# Side-chain requirements of a minibinder against a Marivita ComF family protein

The target was a ComF family protein from an unclassified Marivita, and the sequence used may represent one domain of it.

Target sequence: MPGTSDTAVICDDCLSLGRPWYRGRAPVRYAGVARKLVLGLKHGDRHEIVDLAADWMVNARPPDLPDDALVVPVPLHFSRLVTRRYNQSALLAQAIAQRLDLEFCPEVLMRSKRTTSLDGKSRDARFAEVTGAISVRPGKEGRLRDRNILLIDDVMTSGATLAACAVVCHSAQCREIFVTVLARVAKEA

Starting design, a 63-residue minibinder: MMTPSERMDALIRREERRGRDPEITRRLRRVARFVDLAEKAGSPEAEKIFAFQEARVREEERQ

Predicted structure:
Amino acid sequence: MPGTSDTAVICDDCLSLGRPWYRGRAPVRYAGVARKLVLGLKHGDRHEIVDLAADWMVNARPPDLPDDALVVPVPLHFSRLVTRRYNQSALLAQAIAQRLDLEFCPEVLMRSKRTTSLDGKSRDARFAEVTGAISVRPGKEGRLRDRNILLIDDVMTSGATLAACAVVCHSAQCREIFVTVLARVAKEA
Amino acid sequence: MMTPSERMDALIRREERRGRDPEITRRLRRVARFVDLAEKAGSPEAEKIFAFQEARVREEERQ
């Protein structure tokens, strides 16, 4: 079961209130063993780490997630994709979609605009920095239309990147947006 | 001319006056905050979101 004593499932309100999505969930806080799991994902050489994380995220998913949801990963910045050769959120999203028998839609969202460091900024300031950096990949706009969306990411801090993704999905005429991240940083400033 | 944020507020008030399903106004309120932030950041997404929400409310009326 996800949510050990030091990695307890984060309450629904902390991931949902004041957000442009209907409901957000995370199985763990970014601390202790959960931090090691997330770091292992970023190295990208451990299939078993992806499977464990996906199991945790599936078990913690929004209970009202529609059975026709489209699973969409948060895009990795282009420069990081070059250095890592993969998007860990896409690996998680693929594994989750497979487990839930949901349609997986990689490469529908992209991030291209350079942003300044988000460290130390408020939630609203971080959103302002990433606004315009997230877009729908040309020719893929129809993939989001009239779909319930499950956005997947590995770590949520302020939620600014997730909020930018949600705004773009709304502008692409999606239905409702749900969010599941592997780990949430406890501080929200 | 009204901003997207002002139009979202007007849409919400209209739907409340009409006594529509409260979930419609809850959705509009969820989105309206981010329309305001996007507008302040100069993002074209603010306008697109309002236009879609208005169209979606009209479609929901027909059902």

The site on the target comprised a loop from Gly18 to Tyr22, helical surfaces around Ala128–Gly132 and Ala163–Ser171, and a loop leading from Gln173 to the strand residue Glu176. The starting design faced it with its second and third helices.

All structures and effects on binding described here came from a structure prediction model, and none was measured in a laboratory. Each mutant was made from, and compared with, the best design at that point, termed the parent. Substitutions always refer to the binder.

## 1. Phe52Trp

Predicted binding to the target after Phe52Trp was essentially unchanged. In helix 3, Phe52 had rested against target Gln173. Tryptophan kept that contact and, with an indole NH that phenylalanine lacks, added a hydrogen bond to the backbone of target Cys174. The bond brought no evident benefit, and the starting design remained the parent.

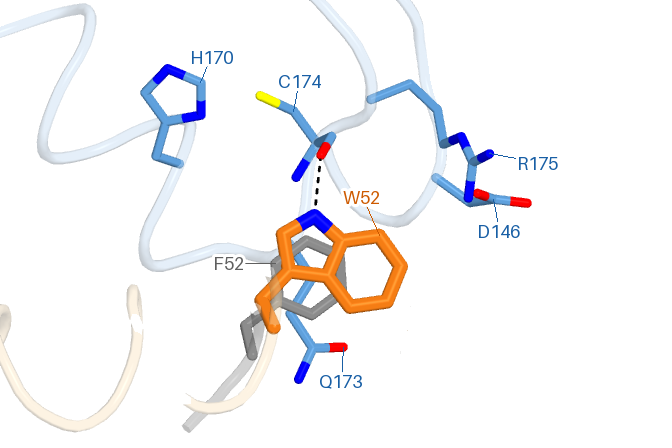
Phe52Trp, with the old side chain in gray, the new one in orange, and target residues, including Gln173 and Cys174, in blue. Throughout, dashed lines are the polar contacts of just the one model drawn; the discussion ignores those that don't recur across predictions.

## 2. Arg13Lys + Glu23Arg

Set against the parent, Arg13Lys + Glu23Arg was predicted to be a much weaker binder. Arg13, in helix 1, had made no lasting target contact, and Glu23, in helix 2, had only grazed target Tyr22. The mutant could not be placed reliably on the target and was discarded. These sparse contacts did not explain so large a loss.

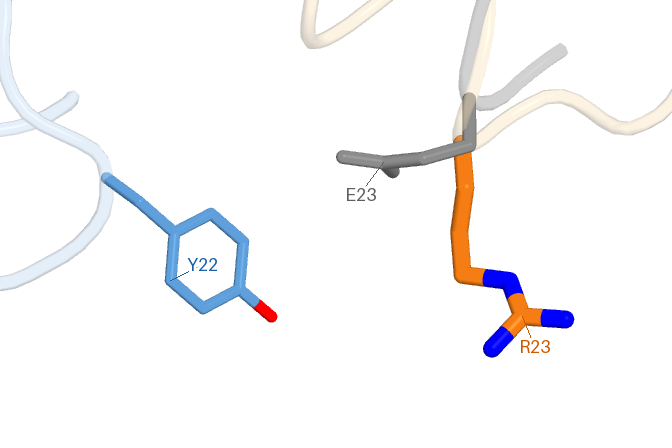
Glu23Arg beside target Tyr22.

## 3. Ser43Leu + Phe52Trp

The model indicated that Ser43Leu + Phe52Trp greatly strengthened binding. Ser43, in the loop between helices 2 and 3, had scarcely reached target Thr131, whereas leucine lay against Thr131 and Gly132. Trp52 contacted target Gln173, Cys174 and Arg175 and again bonded to the Cys174 backbone, while binder Glu45 lost its hydrogen bond to target Ser171.

Since Phe52Trp alone had been neutral, the gain pointed to Leu43, by itself or together with the tryptophan. Leucine plausibly covered the surface left open by the target glycine. This mutant became the parent.

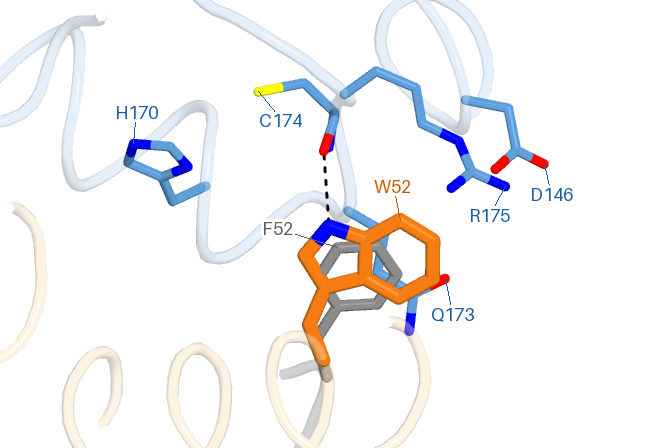
Phe52Trp near target Gln173, Cys174 and Arg175.

## 4. Phe34Trp + Arg56Tyr

Predicted affinity for Phe34Trp + Arg56Tyr fell sharply. Phe34, in helix 2, had sat among target Gly18, Arg19, Pro20, Phe127 and Val167. Arg56, in helix 3, had formed a salt bridge with target Glu176 and a hydrogen bond to the backbone of target Arg175. No dependable complex emerged, and the parent was retained. Crowding by the larger ring or loss of the charge pair could each have been responsible.

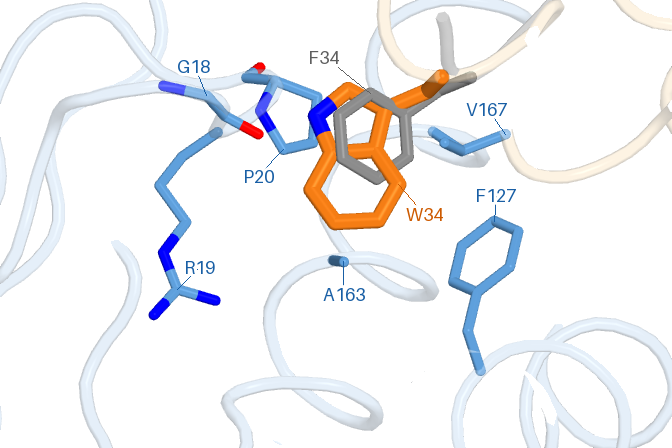
Phe34Trp among target Gly18, Arg19, Pro20, Phe127 and Val167.

## 5. Phe34Lys

The Phe34Lys mutant was computed to bind the target far worse. The packing of Phe34 between the target's Gly18–Pro20 loop, Phe127 and Val167 gave way to an uncertain binding mode. A long, positively charged side chain was probably ill suited to this largely nonpolar patch beside target Arg19. The substitution was dropped.

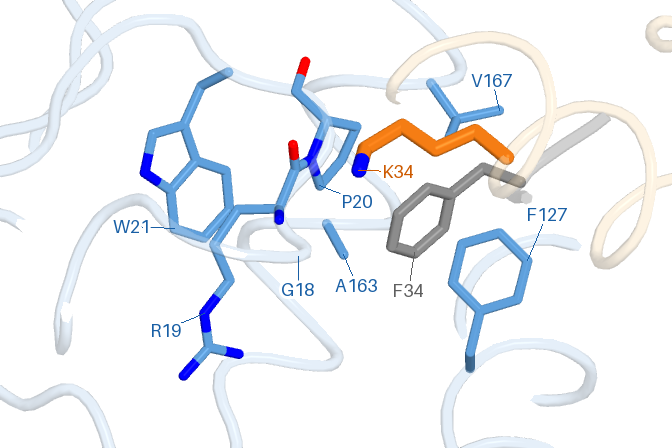
Phe34Lys, superimposed on the parent's pose, near target Arg19, Pro20, Phe127 and Val167.

## 6. Ala41Leu + Glu59Leu

Modelled binding after Ala41Leu + Glu59Leu was greatly reduced. Ala41, in helix 2, had brushed target Ala128, and Glu59, in helix 3, had formed a salt bridge with target Arg175. The mutant had no well-defined position on the target and was not kept. Leucine may have been too bulky at position 41, and it could not pair with arginine at position 59, but these effects were not separated.

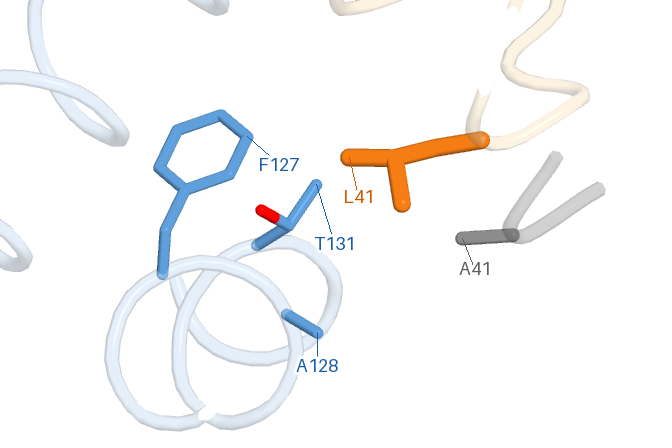
Ala41Leu beside target Phe127, Ala128 and Thr131.

## 7. Trp52Lys

Relative to the parent, Trp52Lys was a far weaker predicted binder. The indole had spread over target Gln173, Cys174 and Arg175 and bonded to the Cys174 backbone; with lysine, the complex could not be modelled with confidence. Lysine lacked the flat face shared by phenylalanine and tryptophan, and its charge may have been repelled by Arg175. Trp52 was retained.

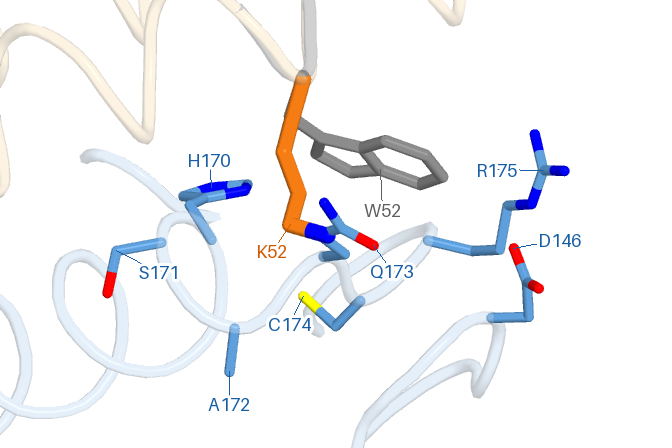
Trp52Lys, superimposed on the parent's pose, near target Gln173, Cys174 and Arg175.

## 8. Phe34Tyr + Ile49Ala

The prediction was that Phe34Tyr + Ile49Ala severely weakened binding. Tyr34 preserved most of the phenylalanine's packing and formed a hydrogen bond to the backbone of target Gly18. In helix 3, Ile49 had covered target Val167, His170 and Ser171, whereas alanine only skimmed His170 and Ser171. Lost packing at position 49 seemed the likelier cause, although a cost from the tyrosine could not be excluded. Neither substitution was kept.

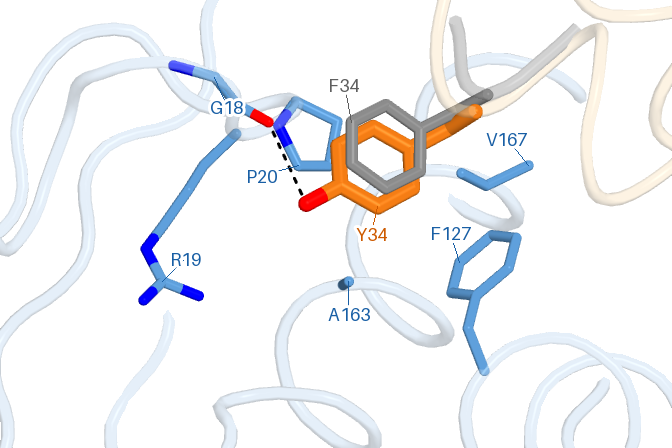
Phe34Tyr among target Gly18, Pro20, Phe127, Ala163 and Val167.

## 9. Leu37Ala + Glu59Asp

The Leu37Ala + Glu59Asp mutant bound much worse in the model. Leu37, in helix 2, had contacted target Asp124 and Phe127, but alanine reached only Phe127. Asp59, a methylene shorter than glutamate, no longer maintained the salt bridge with target Arg175. Both side chains had lost reach, so either could have accounted for the decline, and the parent stood.

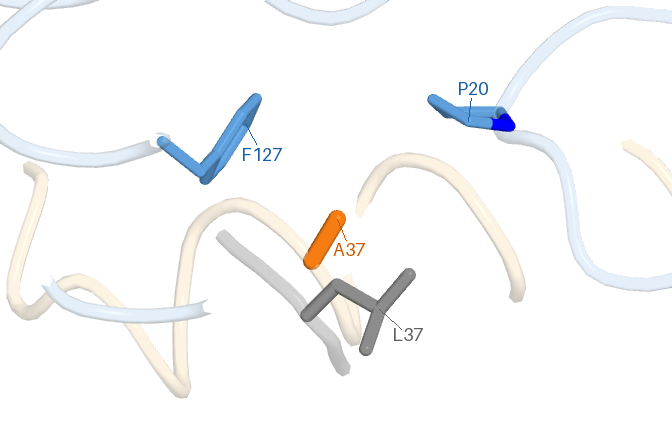
Leu37Ala near target Pro20 and Phe127, with the parent superimposed on the mutant's pose.

## 10. Glu15Ala + Leu37Ile

Predicted affinity for Glu15Ala + Leu37Ile rose. Position 15, in helix 1, made no persistent target contact before or after, and Ile37 met target Asp124 and Phe127 as leucine had. Elsewhere, binder Glu23 settled against target Tyr22 but also approached the like charge of target Glu176. The contacts offered no clear explanation, and neither substitution could be credited individually. Both were carried into the new parent.

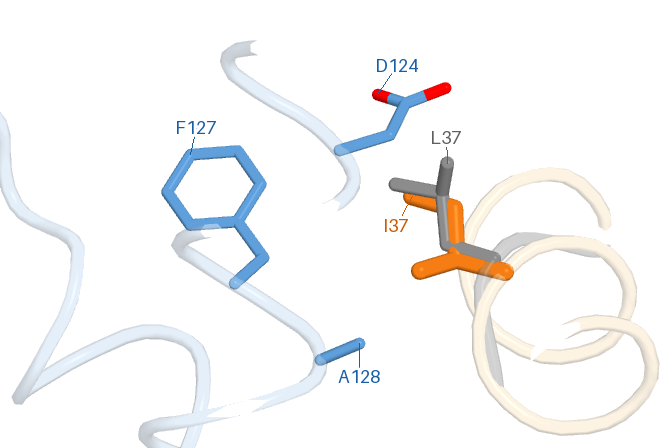
Leu37Ile beside target Asp124, Phe127 and Ala128.

## 11. Arg27Tyr + Arg30Gln

Computed binding after Arg27Tyr + Arg30Gln was sharply reduced. In helix 2, Arg27 had lightly touched target Glu176, while Arg30 had formed a salt bridge with it and leaned on target Tyr22. The mutant yielded no trustworthy complex and was set aside. Removing positive charge opposite Glu176 was a plausible cause, though the share of each substitution was unknown.

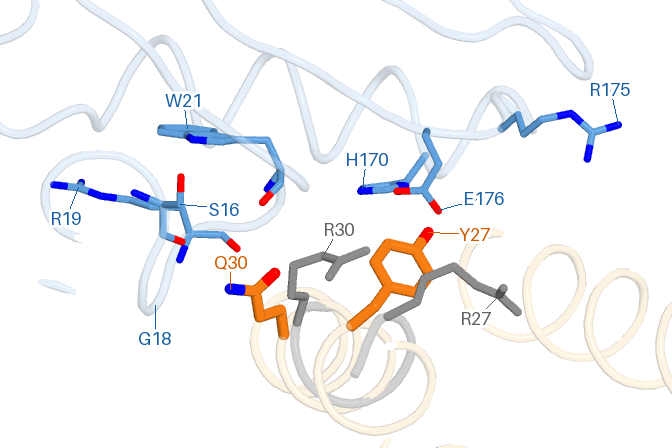
Arg27Tyr + Arg30Gln, superimposed on the parent's pose, near target Trp21, His170, Arg175 and Glu176.

## 12. Phe34Ser

Compared with the parent, Phe34Ser was predicted to be a stronger binder. Phenylalanine had contacted target Arg19, Pro20, Phe127 and Val167; serine lay against Val167 and His170 and formed a hydrogen bond with the histidine. Binder Arg33 now covered the target's Gly18–Pro20 loop, while binder Glu23, Ile37 and Lys48 lost their packing against target Tyr22, Asp124 and Ser171, respectively.

The ring was therefore dispensable. A small, uncharged hydroxyl side chain apparently allowed helix 2 to settle differently and engage His170. This mutant became the parent.

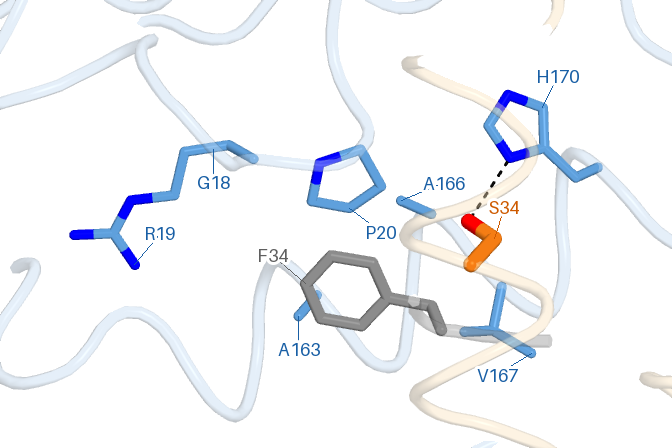
Phe34Ser near target Pro20, Ala166, Val167 and His170.

## 13. Arg33Ala

The model suggested that Arg33Ala left binding much as it was. In helix 2, Arg33 had extended along target Gly18, Arg19 and Pro20, whereas alanine touched only Pro20. Binder Lys48 gained packing against target Ser171 and a hydrogen bond to its backbone, binder Trp52 reached target His170, and binder Glu45 left target Val167. The gains along helix 3 may have offset the losses. The parent was retained.

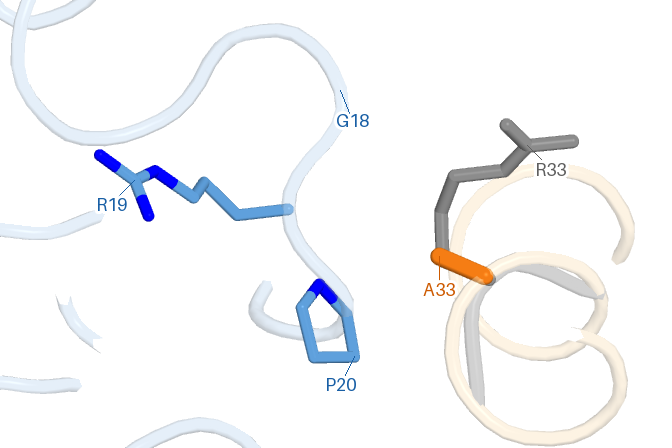
Arg33Ala beside target Gly18, Arg19 and Pro20.

## 14. Glu23Tyr

Predicted affinity for Glu23Tyr stayed about the same. Glu23, in helix 2, had placed a negative charge near target Glu176, whereas tyrosine rested against that residue and formed a hydrogen bond with it. This seemingly favorable exchange brought no clear benefit, perhaps because water weakened both the old repulsion and the new bond. It was not carried forward.

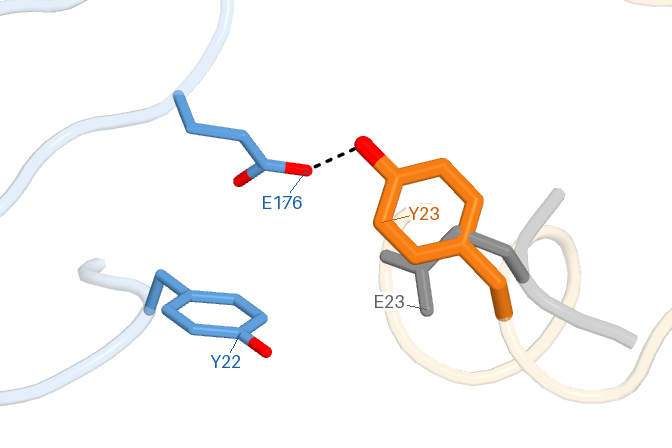
Glu23Tyr near target Tyr22 and Glu176.

## 15. Ala38Leu

The Ala38Leu mutant was predicted to bind about as well as the parent. Ala38, in helix 2, had made only glancing contact with target Val167, while leucine packed against target Phe127 and Val167. Binder Glu23 and Ile37 gained contact with target Tyr22 and Val130, respectively, and the backbone of binder Ala41 formed a hydrogen bond with target Arg126. Binder Arg33, however, left the target's Gly18–Pro20 loop. The added bulk apparently traded one set of contacts for another, and it was not adopted.

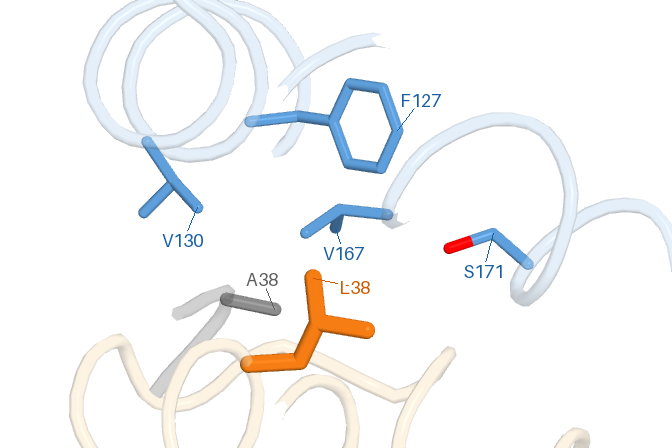
Ala38Leu among target Phe127, Val130, Val167 and Ser171.

## The final design and the preferences of the target

The best design overall was mutant 12, which carried Glu15Ala + Phe34Ser + Leu37Ile + Ser43Leu + Phe52Trp. Its interface was modelled with confidence, and its predicted binding was far better than that of the starting design.

Final sequence: MMTPSERMDALIRRAERRGRDPEITRRLRRVARSVDIAEKAGLPEAEKIFAWQEARVREEERQ

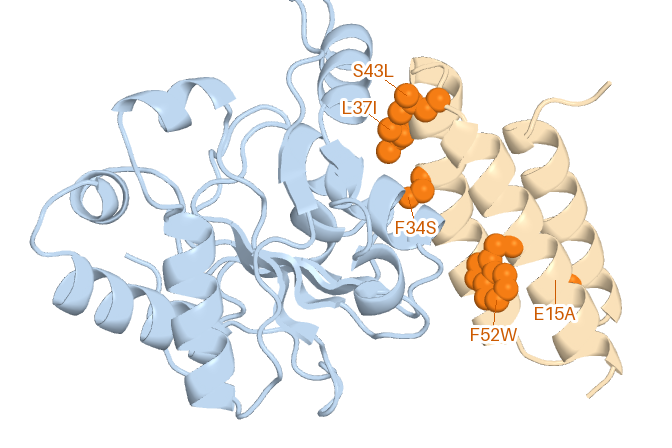
The final complex, with the target in pale blue, the binder in pale orange, and side chains that differ from the start as orange spheres.

The predictions favored aliphatic side chains against the target's helices. Binder Leu43 covered target Thr131 and Gly132, Ile37 spanned target Thr131 and Val167, the small Ala41 met target Ala128 and Thr131, and Ile49 lay on target His170 and Ser171. They also favored a small hydrogen-bonding residue at position 34 facing target His170, an aromatic ring at position 52 beside target Gln173, and arginine at position 30 paired with target Glu176. Tyrosine at binder position 23, alanine at 33 and leucine at 38 were tolerated without benefit, so added contacts alone did not ensure better predicted binding.

The clearest thing to avoid was lysine at position 34 or 52. With less certainty, because the substitutions came in pairs, the predictions also disfavored enlarging residue 34 or 41, shortening residue 37 or 49, placing arginine at position 23, and removing the binder's salt bridges to target Arg175 and Glu176.